# A nanobody against ribosomal protein bS6

The surface this nanobody covers is a face of beta strands and an adjoining loop, where hydrophobic side chains lie among lysines and arginines. It belongs to the small ribosomal subunit protein bS6 from the Patescibacteria group.

Target sequence: MRKYRLILVLKSDIKKEEKQKLLDDVKKWAGKISEEKVEEIGEKKFAYTIKHEKKGDYVMIRFSSERVEGDLEKRILMQNSVLRHLLIRD

Starting nanobody: DVQLQASGGGSVQAGGSLRLSCVASQNISRFDSIGWYRQVPGSQRERVALIFYELPVYAGSVEGRFTISRDNAKNSIYLQMNNLKPEDSAVYYCRANSGRDYWGQGTQVTVSS

Structure prediction before any mutation:
């Protein structure tokens, strides 16, 4: 088992229901995971615009997995509500 | 091309402090991430601390002891390392990422007990 952190930078105007669905989907796309924990970091302004946005809503998902599904990041990149992401293996 | 110049390494007793600096040849605020890695001989480089789109991220082993900071006017990042331990001894590398990796030259940190 390896520990991961997935940081998502979301559009700050994302609706609560849309955000929750996205977070649920991301956990499913990661595959077999355990000990998942969602940390709401909050809104931050960017030094430069990202996809025409001047700020973003930062969320960190911590989880354990033996192997993260290979298409996780590809699926995240397809989401209009995700401005940027970073997957970290601890 | 981006050039990164790391400095500030040295020798210190356990419990001591050091401050690393990294100067970039370009505006650092446009990188997706910028930060520090370290490497002991025989091991892969490991992430120590980075700034990802305004969010500082730390390795668990250094959280609470190390602080990464950025000075955009000087195109520089810093790593304040407090309460240093012998296991922090390594070559420290500055890294910037903006679609591709840019690495600085390493700076040696040696912590003696």

Every structure and binding outcome here comes from computation, not experiment. Numbering is sequential along each chain, without an antibody numbering scheme. Substitutions are always in the binder, and target residues are labelled as such. Each step modifies the template, meaning the best design so far.

## The rim, around target R5 and Y48

The first step is Y58Q+A59G, in CDR2. Binder Y58 hydrogen-bonds through its backbone to target R5, which A59 only grazes. For this binder, the pair is predicted to be binding-neutral, so the template stays. Both contacts persist, as one might expect when the hydrogen bond uses the main chain. Framework R47 also comes near the like-charged target R5.

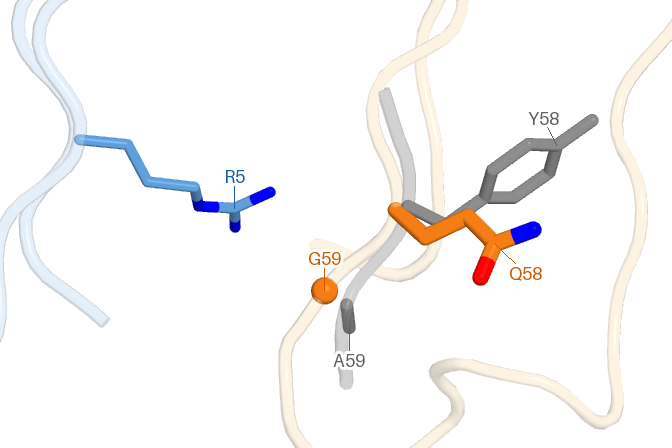
Y58Q+A59G beside target R5, with old side chains gray, new ones orange and target residues blue. Each close-up shows one of several predicted models, with close polar atoms joined by dashes; the text goes by what most predictions agree on, which may be fewer bonds.

F31M replaces a CDR1 residue with no steady target contact. In this variant, modelled binding is about as strong as in the template, which is retained. The methionine merely brushes target Y48, probably too lightly to matter.

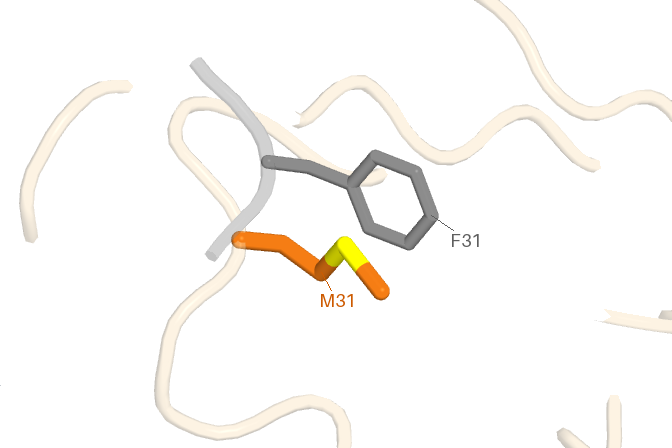
F31M, with no target residue close enough to be drawn.

In R30I+E54D, the original R30 rests against target Y48, while E54 lies along target K44 and hydrogen-bonds to the backbone of target A47. The predicted change in binding is a decrease, and the pair is dropped. I30 hardly reaches target Y48, and the shorter D54 loses the hydrogen bond, only skimming target K44 and K45. Either loss could be responsible.

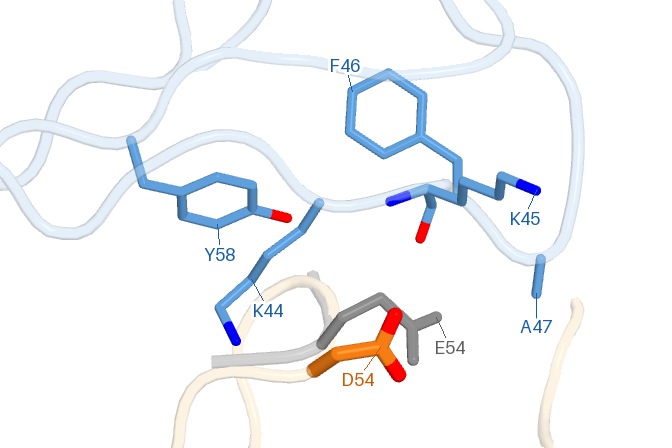
E54D with target K44, K45, F46, A47 and Y58.

Next is S29M+Y58I. S29 lightly touches target A47 and Y48, and binder Y58 makes its backbone bond to target R5. Binding rises, per the model, and this becomes the template. M29 settles against target A47, while I58 keeps the backbone bond. The added nonpolar contact is a plausible cause, though neither substitution is tested alone.

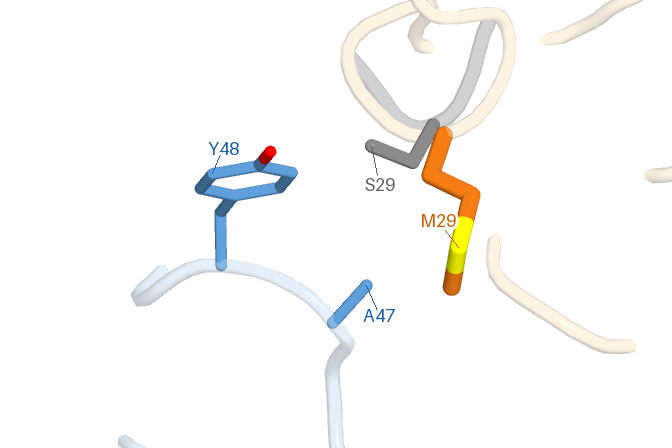
S29M with target A47 and Y48.

N27L+R30N changes residues that both hydrogen-bond to target Y48 in this template, with R30 also leaning on it. The pair is predicted to hinder binding and is discarded. L27 has no steady contact and N30 only a faint one. Binder E54 gains contacts with target K44, F46 and Y58, but binder Y53 loses its hold on target Y58. The cost may therefore extend beyond CDR1.

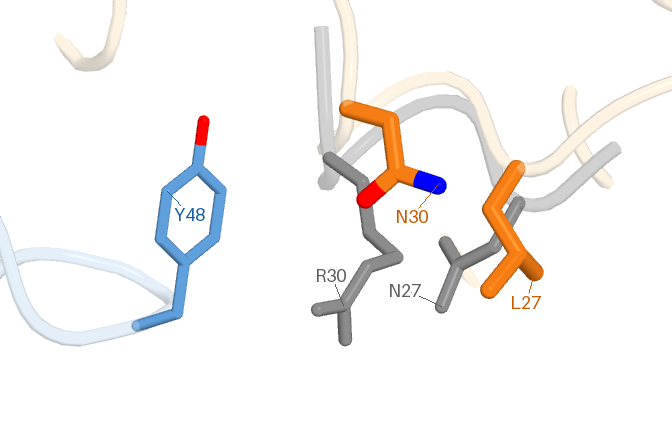
N27L+R30N with target Y48.

## The strand face, around target I7 and L86

L50I+L55Y alters two CDR2 leucines: L50 sits against target L86, and L55 against target I7, I41 and Y58. The variant's modelled binding is weaker than the template's, so both leucines stay. I50 nearly loses target L86. Y55 keeps the old partners and adds target K44, but binder V57 leaves target I7. Altered branching or extra bulk may disturb the hydrophobic fit.

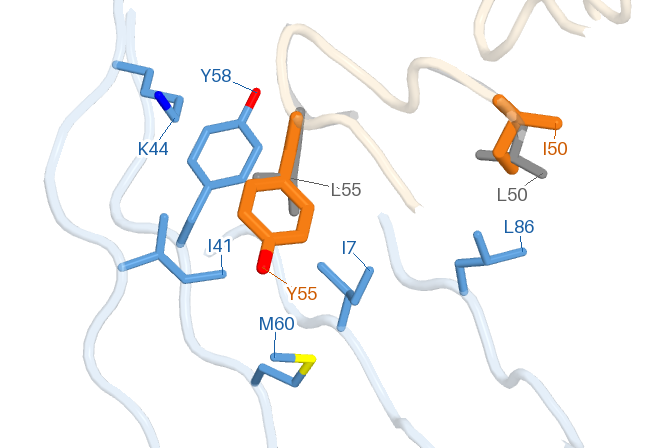
L50I+L55Y with target I7, I41, K44, Y58, M60 and L86.

In N27R+F52Y, the outgoing N27 hydrogen-bonds to target Y48, and F52 nestles against target I7, R84, H85 and L86. Computed binding decreases, leaving the template unchanged. R27 loses the hydrogen bond. Y52 gains one to the backbone of target H85 but gives up target R84. Binder Y53 and V57 also lose contacts, while E54 gains target K44. The new bond apparently cannot offset the losses.

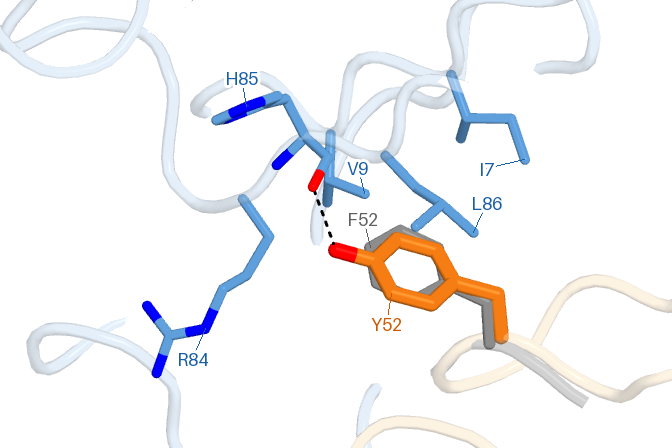
F52Y with target I7, V9, R84, H85 and L86.

R30H+F52L replaces the same phenylalanine, along with the arginine that rests on and hydrogen-bonds to target Y48. Binding drops sharply, per the model, and neither is kept. H30 preserves both interactions, whereas L52 retains only target I7 and L86, and binder Y53 loses its backbone bond to target Y58. Leucine is probably too small for this patch, although its effect is not isolated.

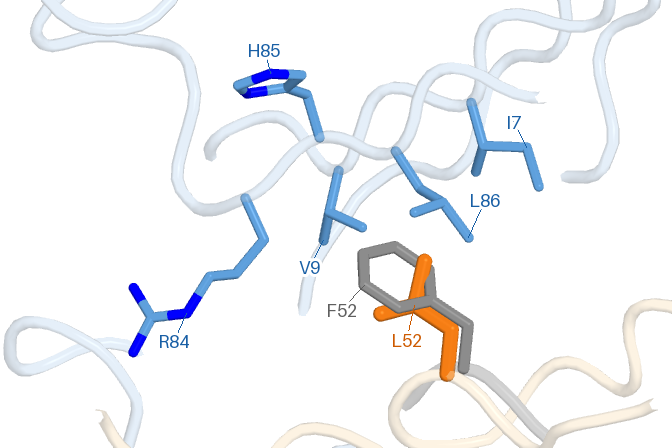
F52L with target I7, V9, R84, H85 and L86.

F52W changes only the ring that meets target I7, R84, H85 and L86. It is predicted to help binding and joins the template. Tryptophan keeps those partners and reaches target V9. Its broader ring likely covers more hydrophobic surface, enough to outweigh losing the N27 bond to target Y48 and the V57 contact with target I88.

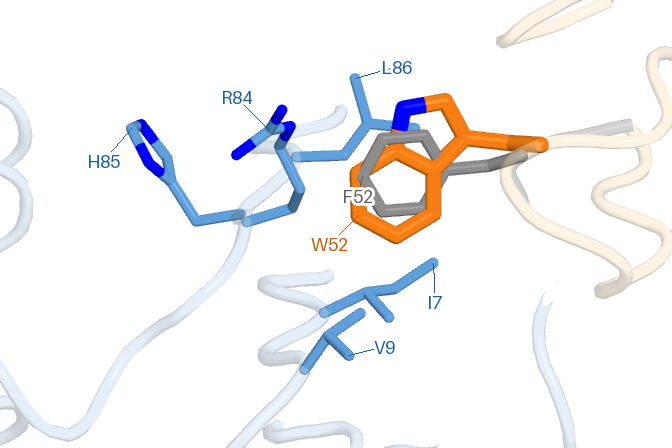
F52W with target I7, V9, R84, H85 and L86.

W52Y+A59S replaces that tryptophan and the alanine grazing target R5. In this variant, predicted binding is far weaker than in the template, which stands. Y52 bonds to the backbone of target H85 but loses target V9 and R84. S59 still only grazes target R5, and binder N27 regains its bond to target Y48. Reduced coverage at position 52 seems the likelier cause.

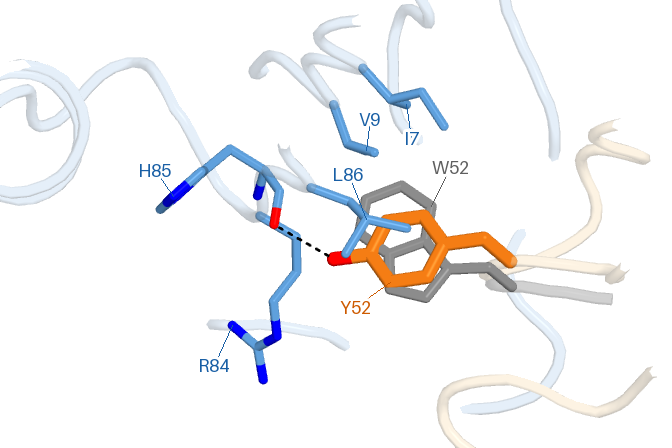
W52Y with target I7, V9, R84, H85 and L86.

F31L+W52K pairs a position lacking steady contact with the tryptophan spanning target I7, V9 and R84 through L86. The computed result is a large decrease in binding, and the pair is rejected. The model cannot place this binder reliably, so its contacts are unknown. A lysine would plausibly be ill-suited to a greasy patch beside the positive target R84.

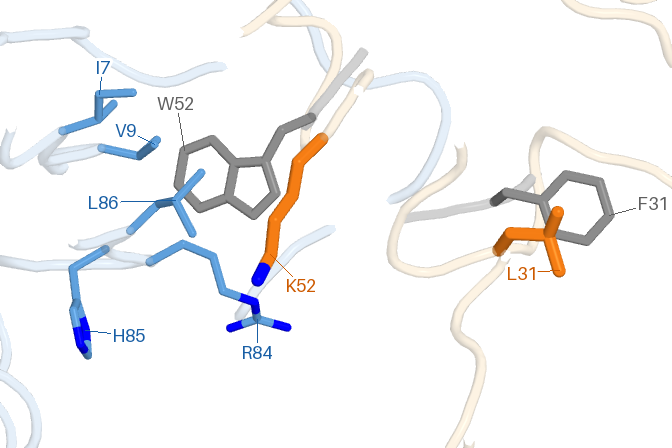
F31L+W52K with target I7, V9, R84, H85 and L86.

## The target loop and neighboring strands

By now, both residues changed in R30L+E54G make only light contact: R30 with target Y48, and E54 with target K44 through A47 and Y58. Binding rises, per the model, and both enter the template. L30 still brushes target Y48, and G54 only target K44. These contacts do not explain the gain. Glycine might ease the CDR2 backbone's shape, but the two effects cannot be separated.

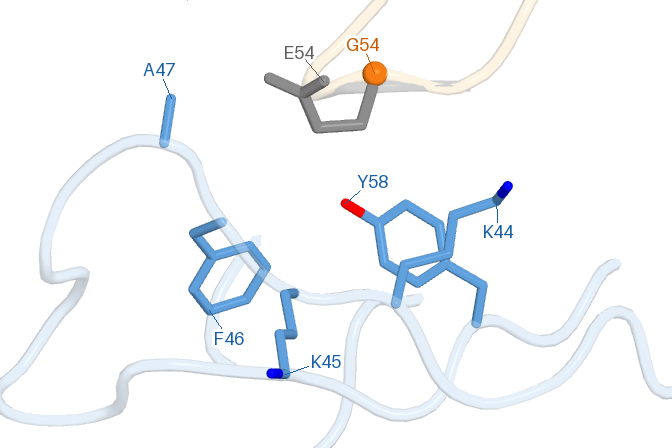
E54G with target K44, K45, F46, A47 and Y58.

Y53R+L55M changes two well-connected residues. Y53 lies against target I50, Y58 and R84, hydrogen-bonding to target R84 and, through its backbone, to target Y58. L55 meets target I7, I41 and Y58. The pair is predicted to hinder binding severely and is set aside. No dependable bound arrangement emerges. Losing the ring and putting positive charge near target R84 could explain this, though M55 may contribute.

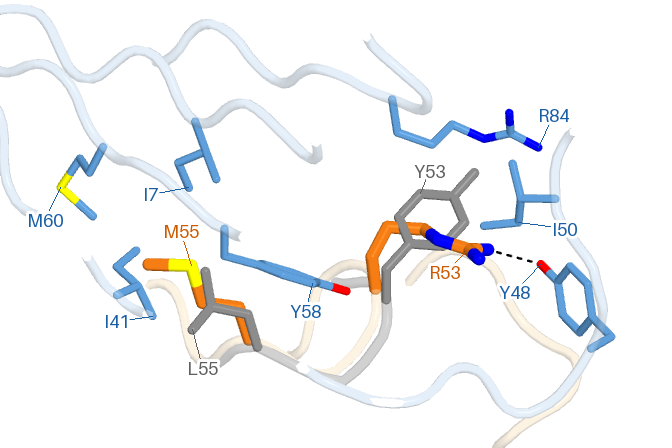
Y53R+L55M with target I7, I41, Y48, I50, Y58, M60 and R84.

Y53N+G54N replaces that same tyrosine and the glycine skimming target K44. Modelled binding is much weaker than in the template, so neither carries forward. N53 keeps only the backbone bond to target Y58, and N54 just touches target K45. The lost ring contacts and bond to target R84 probably matter, as may the loss of glycine's flexibility.

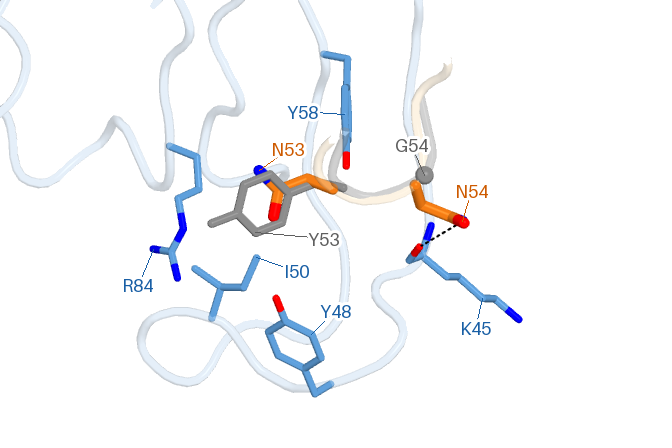
Y53N+G54N with target K45, Y48, I50, Y58 and R84.

In M29F+D32F, the existing M29 rests on target A47, and D32 hydrogen-bonds to target Y48. The predicted change in binding is a decrease, and the template holds. F29 still meets target A47, while F32 trades the hydrogen bond for nonpolar contact with target Y48. That may be a poor exchange, despite a new salt bridge between binder E63 and target R62.

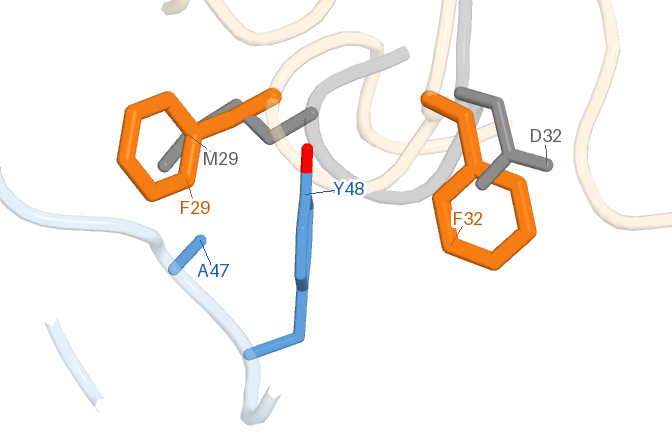
M29F+D32F with target A47 and Y48.

W52Y, on its own, replaces the ring covering target I7, V9, R84, H85 and L86. Binding drops steeply, per the model, so tryptophan stays. Tyrosine again bonds to the backbone of target H85 and loses target V9 and R84. Binder V57 gains target I7 and E63 bridges to target R62, yet neither compensates. This isolated comparison suggests that broad coverage matters more here than an added hydrogen bond.

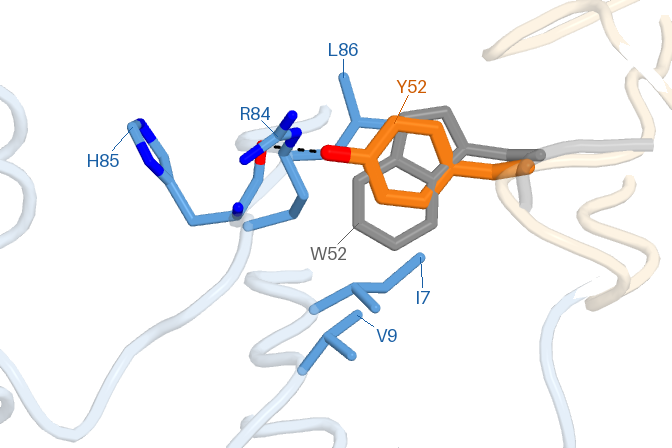
W52Y with target I7, V9, R84, H85 and L86.

## The whole interface

The best design carries S29M+R30L+F52W+E54G+Y58I. Its predicted binding is far better than the starting nanobody's, and its interface is modelled with confidence.

Final nanobody: DVQLQASGGGSVQAGGSLRLSCVASQNIMLFDSIGWYRQVPGSQRERVALIWYGLPVIAGSVEGRFTISRDNAKNSIYLQMNNLKPEDSAVYYCRANSGRDYWGQGTQVTVSS

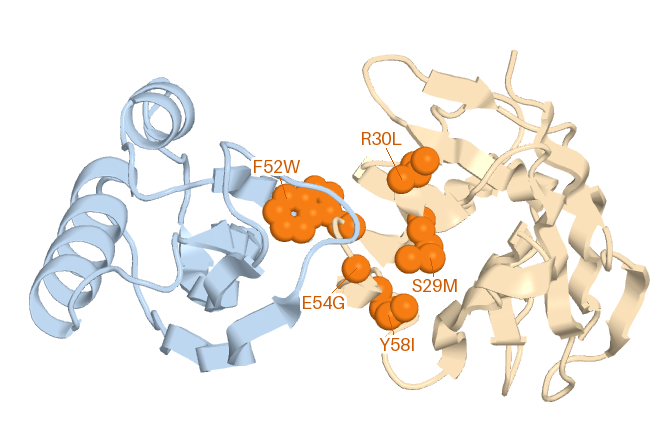
The final complex, with the target pale blue, the binder pale orange and side chains that differ from the start as orange spheres.

The predictions favor a hydrophobic and aromatic CDR2 laid across the target's strands. The clearest preference is tryptophan at binder position 52, covering target I7, V9 and R84 through L86. Evidence for the other positions comes from paired substitutions or contacts alone. It favors tyrosine at 53 for target I50, Y58 and R84, leucine at 55 for target I7, I41 and Y58, and a small hydrophobic side chain at 57 for target I88.

At the rim, the favored design sets binder M29 against target A47, offers D32 as a hydrogen-bond partner for target Y48, and has glycine at 54 together with leucine at 30. Binder position 58 bonds to target R5 through its backbone and appears to accept varied side chains.

The predictions argue against smaller or charged replacements at binder positions 52 and 53, and against giving up the broad tryptophan ring to gain a hydrogen bond.